Designing a minibinder against a DUF1801 protein

The target is a DUF1801 domain-containing protein from Hyphobacterium sp., or possibly one domain of it.

Target sequence: MTKTPNTYFAQIEESLAPIALALRETVLRAAPELTEKLAWGFPCYVGKERIFSIIAQSGWVNLQLWYGAALADRFGRIEGTGKSLRHVKIRSLGEVDDGLAEIIKAAIVLDASDPRRVA

The starting binder has 93 residues: EERVQRQVEVEITLPADSSLDFEIPEVRARREGDRLRLDFELRDERGVRPMRATTRVTPENAGDAFSGPARLAAAERDGDRVSATLLLTGTLR

The two are predicted to dock like this:
């Protein structure tokens, strides 16, 4: 079977699938021009650079922010210790909210304004 | 009994012309003070070779030790340094 973003989302367990699909919809609604492809086997959303990935975990879904370190001071929900990559943990459908949409918009703006913001 | 994934960030050294299409099928991790020491095998087109990395202890990777399957979720290059995100599966301790 050919692996695609659609096959990834179709294989997510039922308890997490609503969360993962809501994240996918929110990202693509905010920036329908992004390229959706697999990177390392996970859905990855690319503008000028890689912006997001969606990774189902055991009990939650991570929205990965490839350059999230630049946003971490602005948004308390952004977690992680990587050089550039950060994430937001989404444990319920209710956490796919306006606050998360603001983080998604900020990441899209960051990509458009400075695609090589990693030191 | 609950399987818990941990997301861990590491930096490794690879030749500057090497591919980022490598795999890390398993990791052994052990706490050493405020750092987590990871021993693993890197698999790519050239074969399998042992690697060692350290990272800081965080709430996500807190614990004394664990080992188990790993999955590479992201890799980003800066010359011969590679920042990699690993998803580790194990029992929380």
């Amino acid at each position: 079977m050919t692996k695609t973003p659609n096959t990834y989302f179709a294989q997510i367990e039922e308890s997490l699938a609503p969360i993962a699909l809501a994240l996918r919809e929110t990202v693509l609604r905010a920036a329908p021009e992004l390229t959706e492809k697999l990177a390392w086997g996970f859905p990855c959303y690319v503008g000028k650079e890689r912006i997001f990935s969606i990774i189902a975990q055991s009990g939650w879904v991570n929205l990965q922010l490839w350059y999230g370190a630049a946003l971490a001071d602005r948004f308390g929900r952004i977690e992680g210790t990587g050089k550039s990559l950060r994430h937001v943990k989404i444990r319920s459908l209710g956490e796919v909210d306006d606050g998360l949409a603001e983080i998604i918009k900020a990441a899209i703006v960051l990509d458009a304004s400075d695609p090589r913001r990693v030191a | 009994e609950e399987r818990v994934q941990r997301q861990v960030e590491v930096e490794i050294t690879l030749p500057a012309d090497s591919s980022l299409d490598f795999e890390i099928p398993e990791v052994r991790a052990r706490r050493e003070g405020d750092r987590l020491r990871l021993d693993f095998e890197l698999r790519d087109e050239r074969g399998v070779r042992p690697m060692r990395a350290t990272t800081r202890v965080t709430p996500e990777n807190a614990g004394d030790a664990f080992s188990g399957p790993a999955r590479l979720a992201a890799a980003e290059r800066d010359g011969d340094r590679v920042s990699a995100t690993l998803l580790l599966t194990g029992t929380l301790r």

The site spans target strands carrying F42, I55, N62, Q64, H87 and K89, and loops that include W40, Q57, S58, W60, W66 and G80 to L85. All structures and effects on binding here are computed, not measured. Each round mutates the template, our best binder so far. The first template has no reliable predicted position on the target.

We begin with E2R, in the binder's first strand, which is predicted to bind more loosely than the template. The charge reverses, but neither version docks convincingly, so contacts cannot explain the loss.

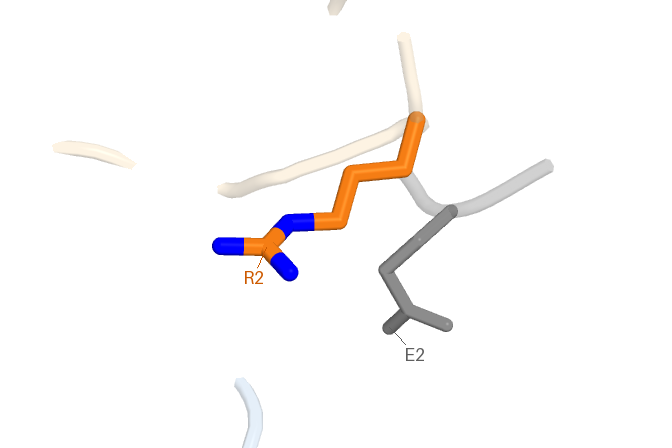
E2R, with the old binder laid onto the new pose and no target residue near enough to draw; close-ups show old side chains in gray, new ones in orange and target residues in blue. Only one of the repeated predictions is pictured each time, with dashes for its possible hydrogen bonds; a bond that most other predictions lack is treated as absent in the text.

With L87S, in strand 7, the prediction is worse binding. A hydrophobic side chain becomes small and polar, and the binder's placement remains uncertain.

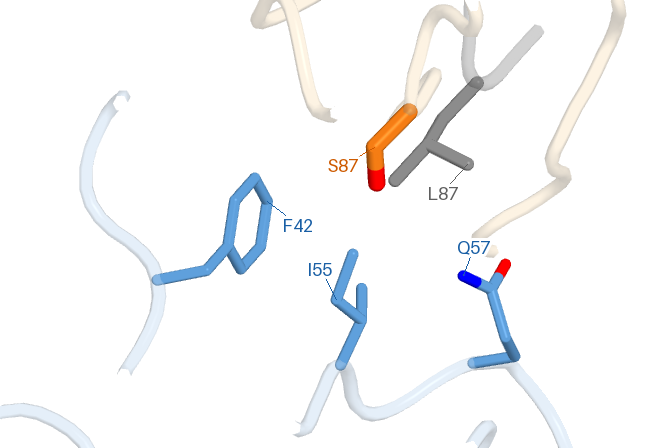
L87S with target residues F42, I55 and Q57.

Carrying D78S, in strand 6, the binder is expected to attach less firmly. A negative charge goes, but again there is no trustworthy pose to interpret.

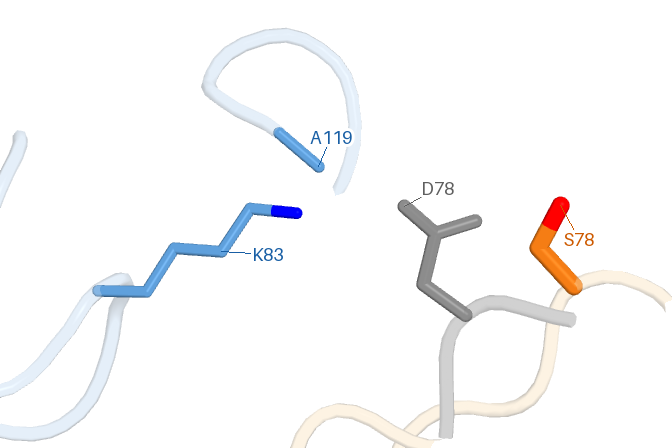
D78S with target residues K83 and A119.

It would seem that E60D, in a binder loop, leaves predicted affinity higher. A credible pose now appears, in which the shorter acid forms a salt bridge with the target's K89, despite lying near the like charge of E79. That pairing may help settle the binder. E60D enters the template.

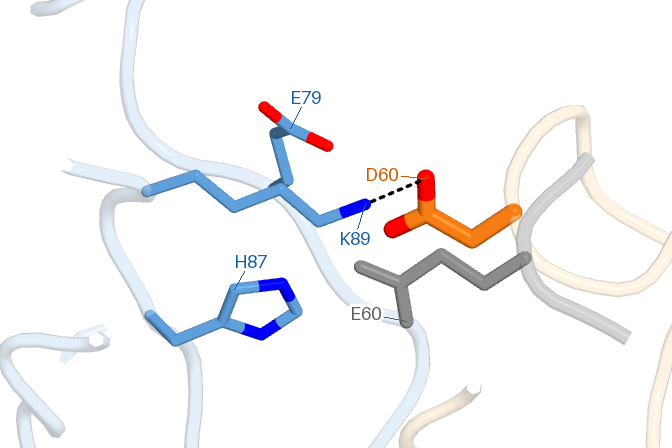
E60D with target residues E79, H87 and K89.

If we make S83F, in strand 7, the template is predicted to be far outperformed. Serine only grazes the target's K83, whereas phenylalanine rests against it, and a ring plausibly suits the long hydrocarbon stem of lysine. The binder's E76 also gains packing and a backbone hydrogen bond at K83, and its E9 reaches G80, while its Q5 and Q7 give up contacts elsewhere. We keep S83F.

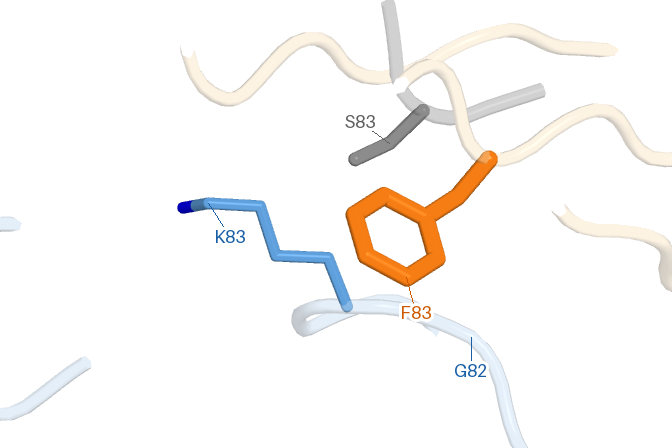
S83F with target residues G82 and K83.

L87F gives a binder predicted to be looser than the template. Leucine sits against the target's F42 and I55. Phenylalanine keeps both and reaches Q57, which loses its hydrogen bond from the binder's Q7. The ring may crowd this spot.

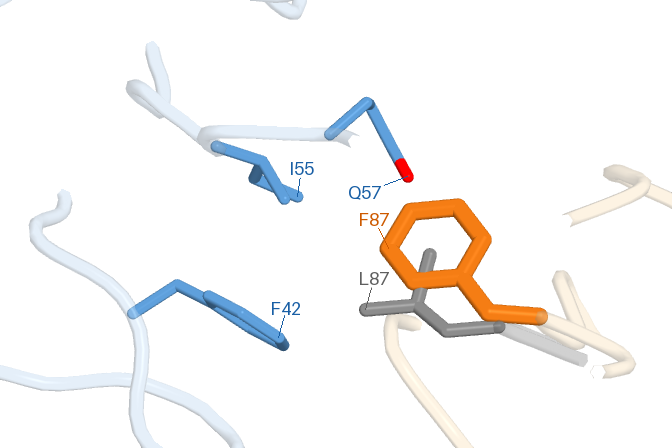
L87F with target residues F42, I55 and Q57.

For A73L, in strand 6, the modelled binding is worse. Alanine touches the target's F42, and leucine adds I55. However, the binder's L87 comes off F42, and its E9 loses G80 and the T81 backbone. The added bulk seems to displace existing packing.

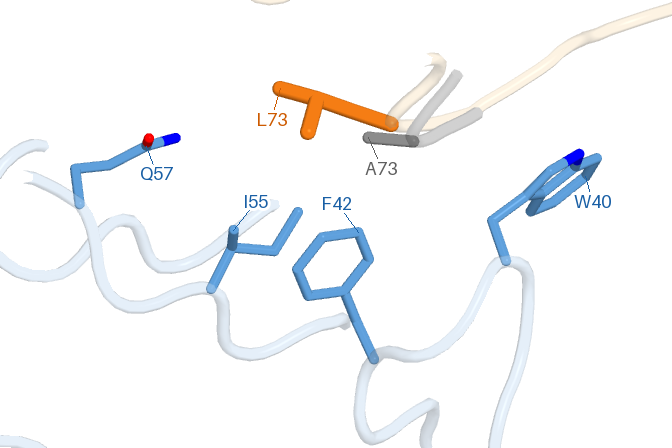
A73L with target residues W40, F42, I55 and Q57.

With E9H, in strand 1, the binder is predicted to attach less firmly. Glutamate lies against the target's G80 and hydrogen bonds to both the backbone and side chain of T81. Histidine touches T81 and G82 without those bonds, suggesting that this loop prefers a carboxylate.

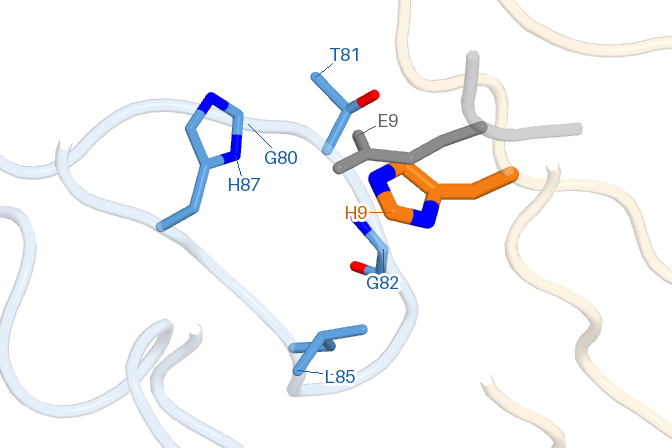
E9H with target residues G80, T81, G82, L85 and H87.

E9R appears to leave predicted affinity far lower. Glutamate's hold on G80 and T81 gives way to a binder with no dependable pose. Arginine is long, positive and a hydrogen bond donor, so it probably cannot stand in for an acceptor.

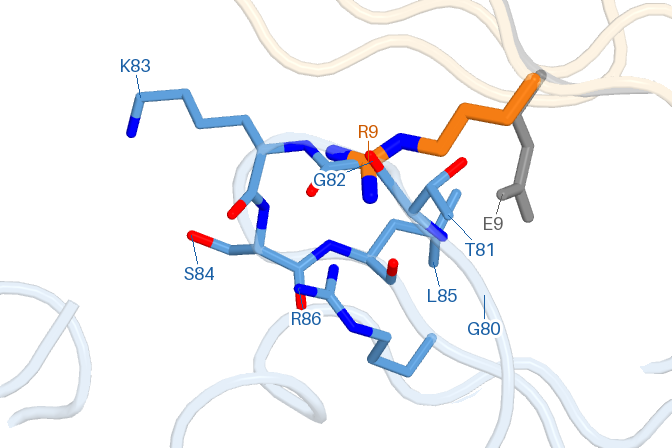
E9R laid onto the earlier design's pose, with the target's G80 through R86.

If Q7E is made, in strand 1, the template is expected to be much the better binder. Glutamine hydrogen bonds to the target's Q57 and N62, while the glutamate variant cannot be placed reliably. The shapes are similar, so the likely cost is losing the amide donor or putting a charge among neutral partners.

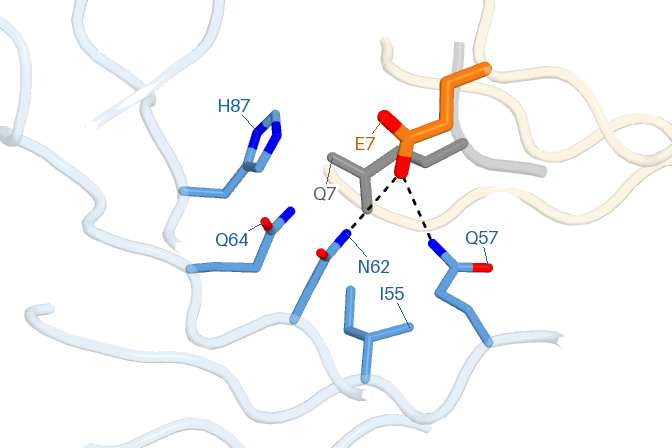
Q7E with target residues I55, Q57, N62, Q64 and H87.

D78Q is predicted to be looser in binding than the template. Aspartate packs against the target's K83, but glutamine scarcely meets it, and contacts shift along the binder's first strand. An acid may be favored beside this lysine, although no salt bridge is modelled.

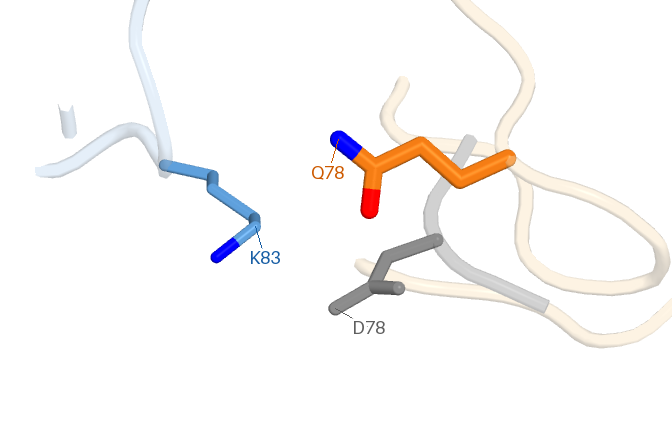
D78Q with target residue K83.

As for F83Q, it is computed to bind worse. Glutamine still lies against the target's K83, but the binder's E9 loses G80 and the T81 backbone, and its Q7 loses Q57. Taken with serine, this suggests that a broad nonpolar face matters more than simply reaching the lysine.

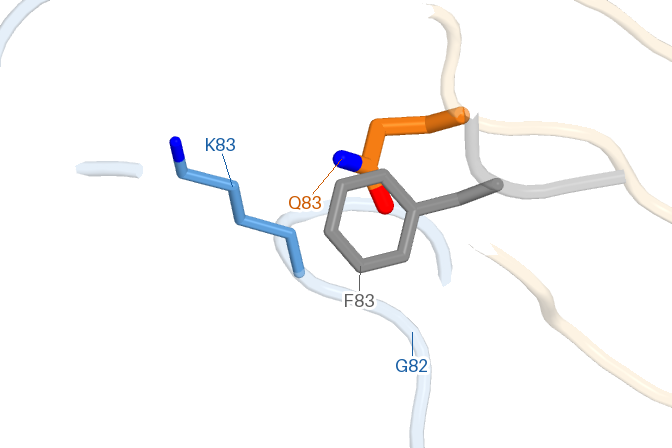
F83Q with target residues G82 and K83.

Carrying Q5Y, in strand 1, the binder is predicted to attach about as firmly. Glutamine only brushes the target's A56, Q57, S58 and W60, and tyrosine has no lasting partner. The binder's V4 gains a backbone hydrogen bond with S58, perhaps offsetting the bonds that its E9 loses to T81. The template stays.

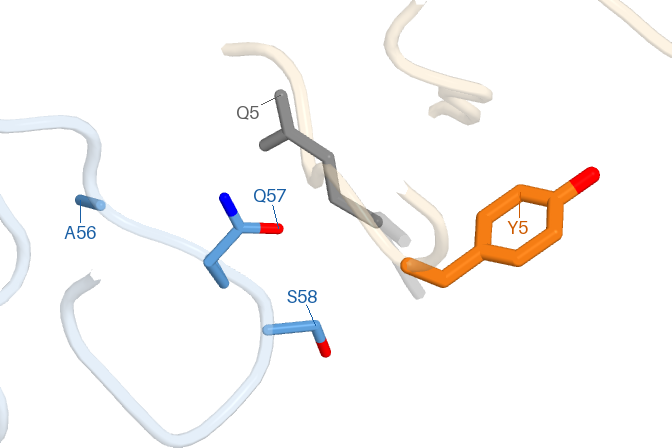
Q5Y with target residues A56, Q57 and S58.

R56K, in strand 4, seems to leave predicted affinity where it was. Neither side chain holds a steady target contact, and the charge is conserved. The binder's E9 slips off the target's G80 at no evident cost. We retain arginine.

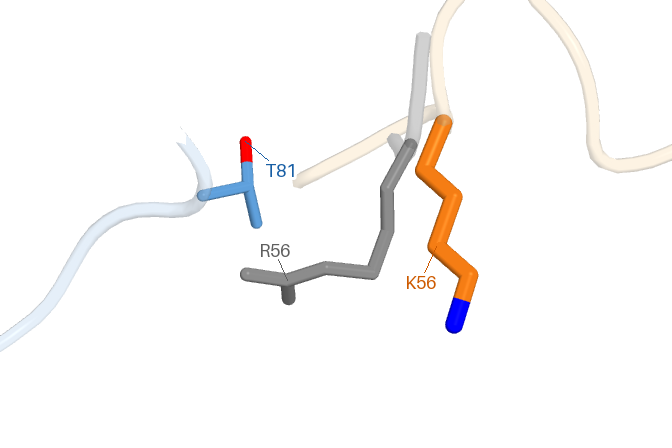
R56K with target residue T81.

If D64V goes in, on strand 5, the template is expected to be outperformed by a wide margin. Neither residue contacts the target consistently, so the effect looks indirect. Valine favors strands much more than aspartate does and may steady the fold. The binder's Q5 and R6 gain hydrogen bonds to the target backbone at A56 and S58, and R6 settles against W60, although Q7 loses a bond to Q57. D64V joins the template.

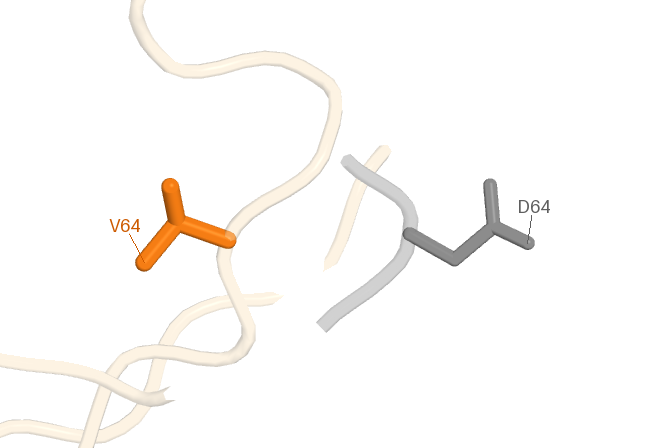
D64V, with the old binder laid onto the new pose and no target residue near enough to draw.

A73V is predicted to bind more loosely than this template. Like leucine, valine adds the target's I55 to alanine's contact with F42. Meanwhile the binder's Q5 loses its bond to A56, and its Q7 trades H87 for Q57. Even modest extra bulk seems to disturb the fit.

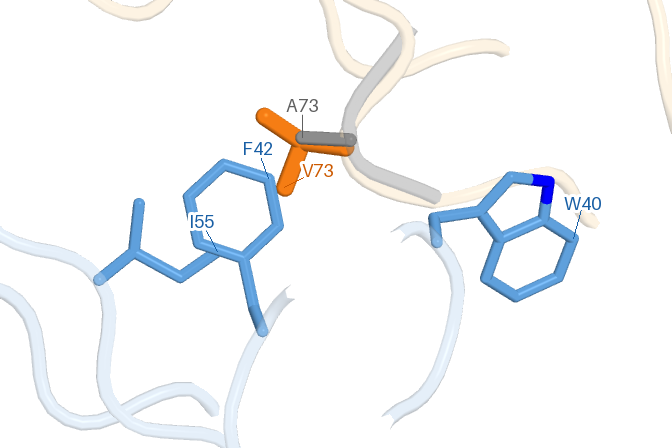
A73V with target residues W40, F42 and I55.

The reversion D60E is modelled to bind about the same. Aspartate touches the target's W60 and forms salt bridges with K89 and R91. Glutamate keeps W60 and the R91 bridge but only packs against K89. Either acid appears to serve in this template, so the earlier gain may have depended on context. Aspartate stays.

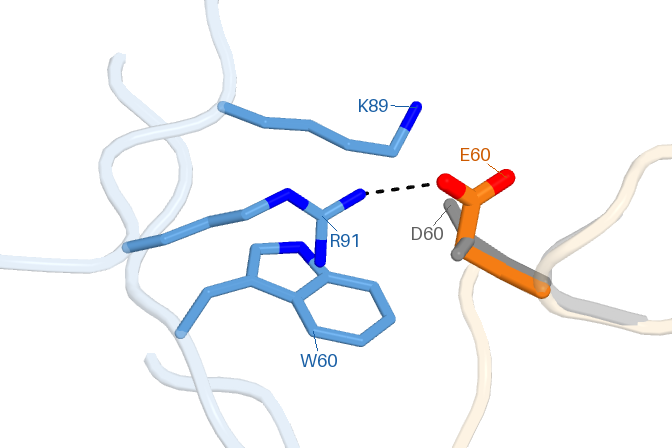
D60E with target residues W60, K89 and R91.

With R71Q, in strand 6, the binder is expected to attach about equally firmly. Both side chains lie against the target's F42, so the positive charge seems dispensable. The binder's D21 gains a hydrogen bond to W40 while its Q5 loses one to A56. The template is unchanged.

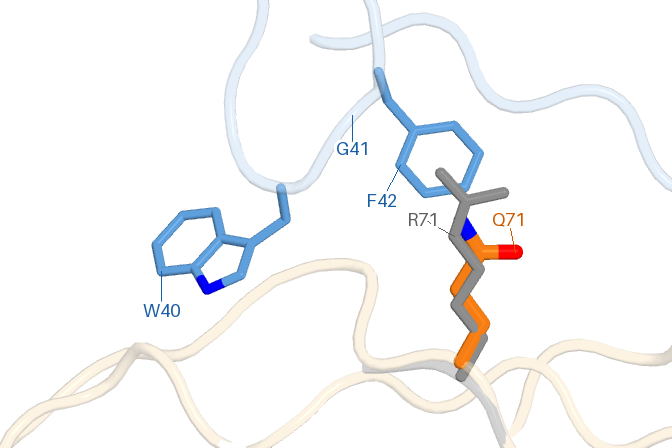
R71Q with target residues W40, G41 and F42.

The best design overall is E60D/D64V/S83F, with a confidently modelled interface and far better predicted binding than the start.

Final sequence: EERVQRQVEVEITLPADSSLDFEIPEVRARREGDRLRLDFELRDERGVRPMRATTRVTPDNAGVAFSGPARLAAAERDGDRVFATLLLTGTLR

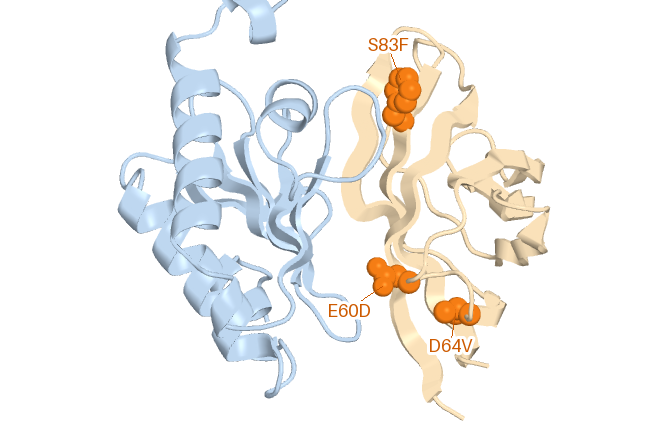
The whole final complex, with the target in pale blue, the binder in pale orange and side chains that differ from the start as orange spheres.

What does this target want? The predictions favor a first strand that hydrogen bonds along the target's A56 to S58. On it, binder position 7 wants a neutral amide for the target's N62, Q64 and H87, and position 9 wants glutamate for the T81 loop. Around the target's K83, they favor an aromatic ring at binder position 83 and aspartate at 78. The binder's E76, never mutated, hydrogen bonds to the backbone of the same loop.

The target's F42 and I55 appear best served by alanine at binder position 73 and leucine at 87. An acid at binder position 60 complements the target's K89 and R91, and valine at binder position 64 seems to help from outside the interface. Binder positions 5, 56 and 71 tolerate the substitutions tried. The predictions argue against an acid at 7, histidine or especially arginine at 9, small or polar residues at 83, and extra bulk at 73 or 87, even when that bulk touches more of the target.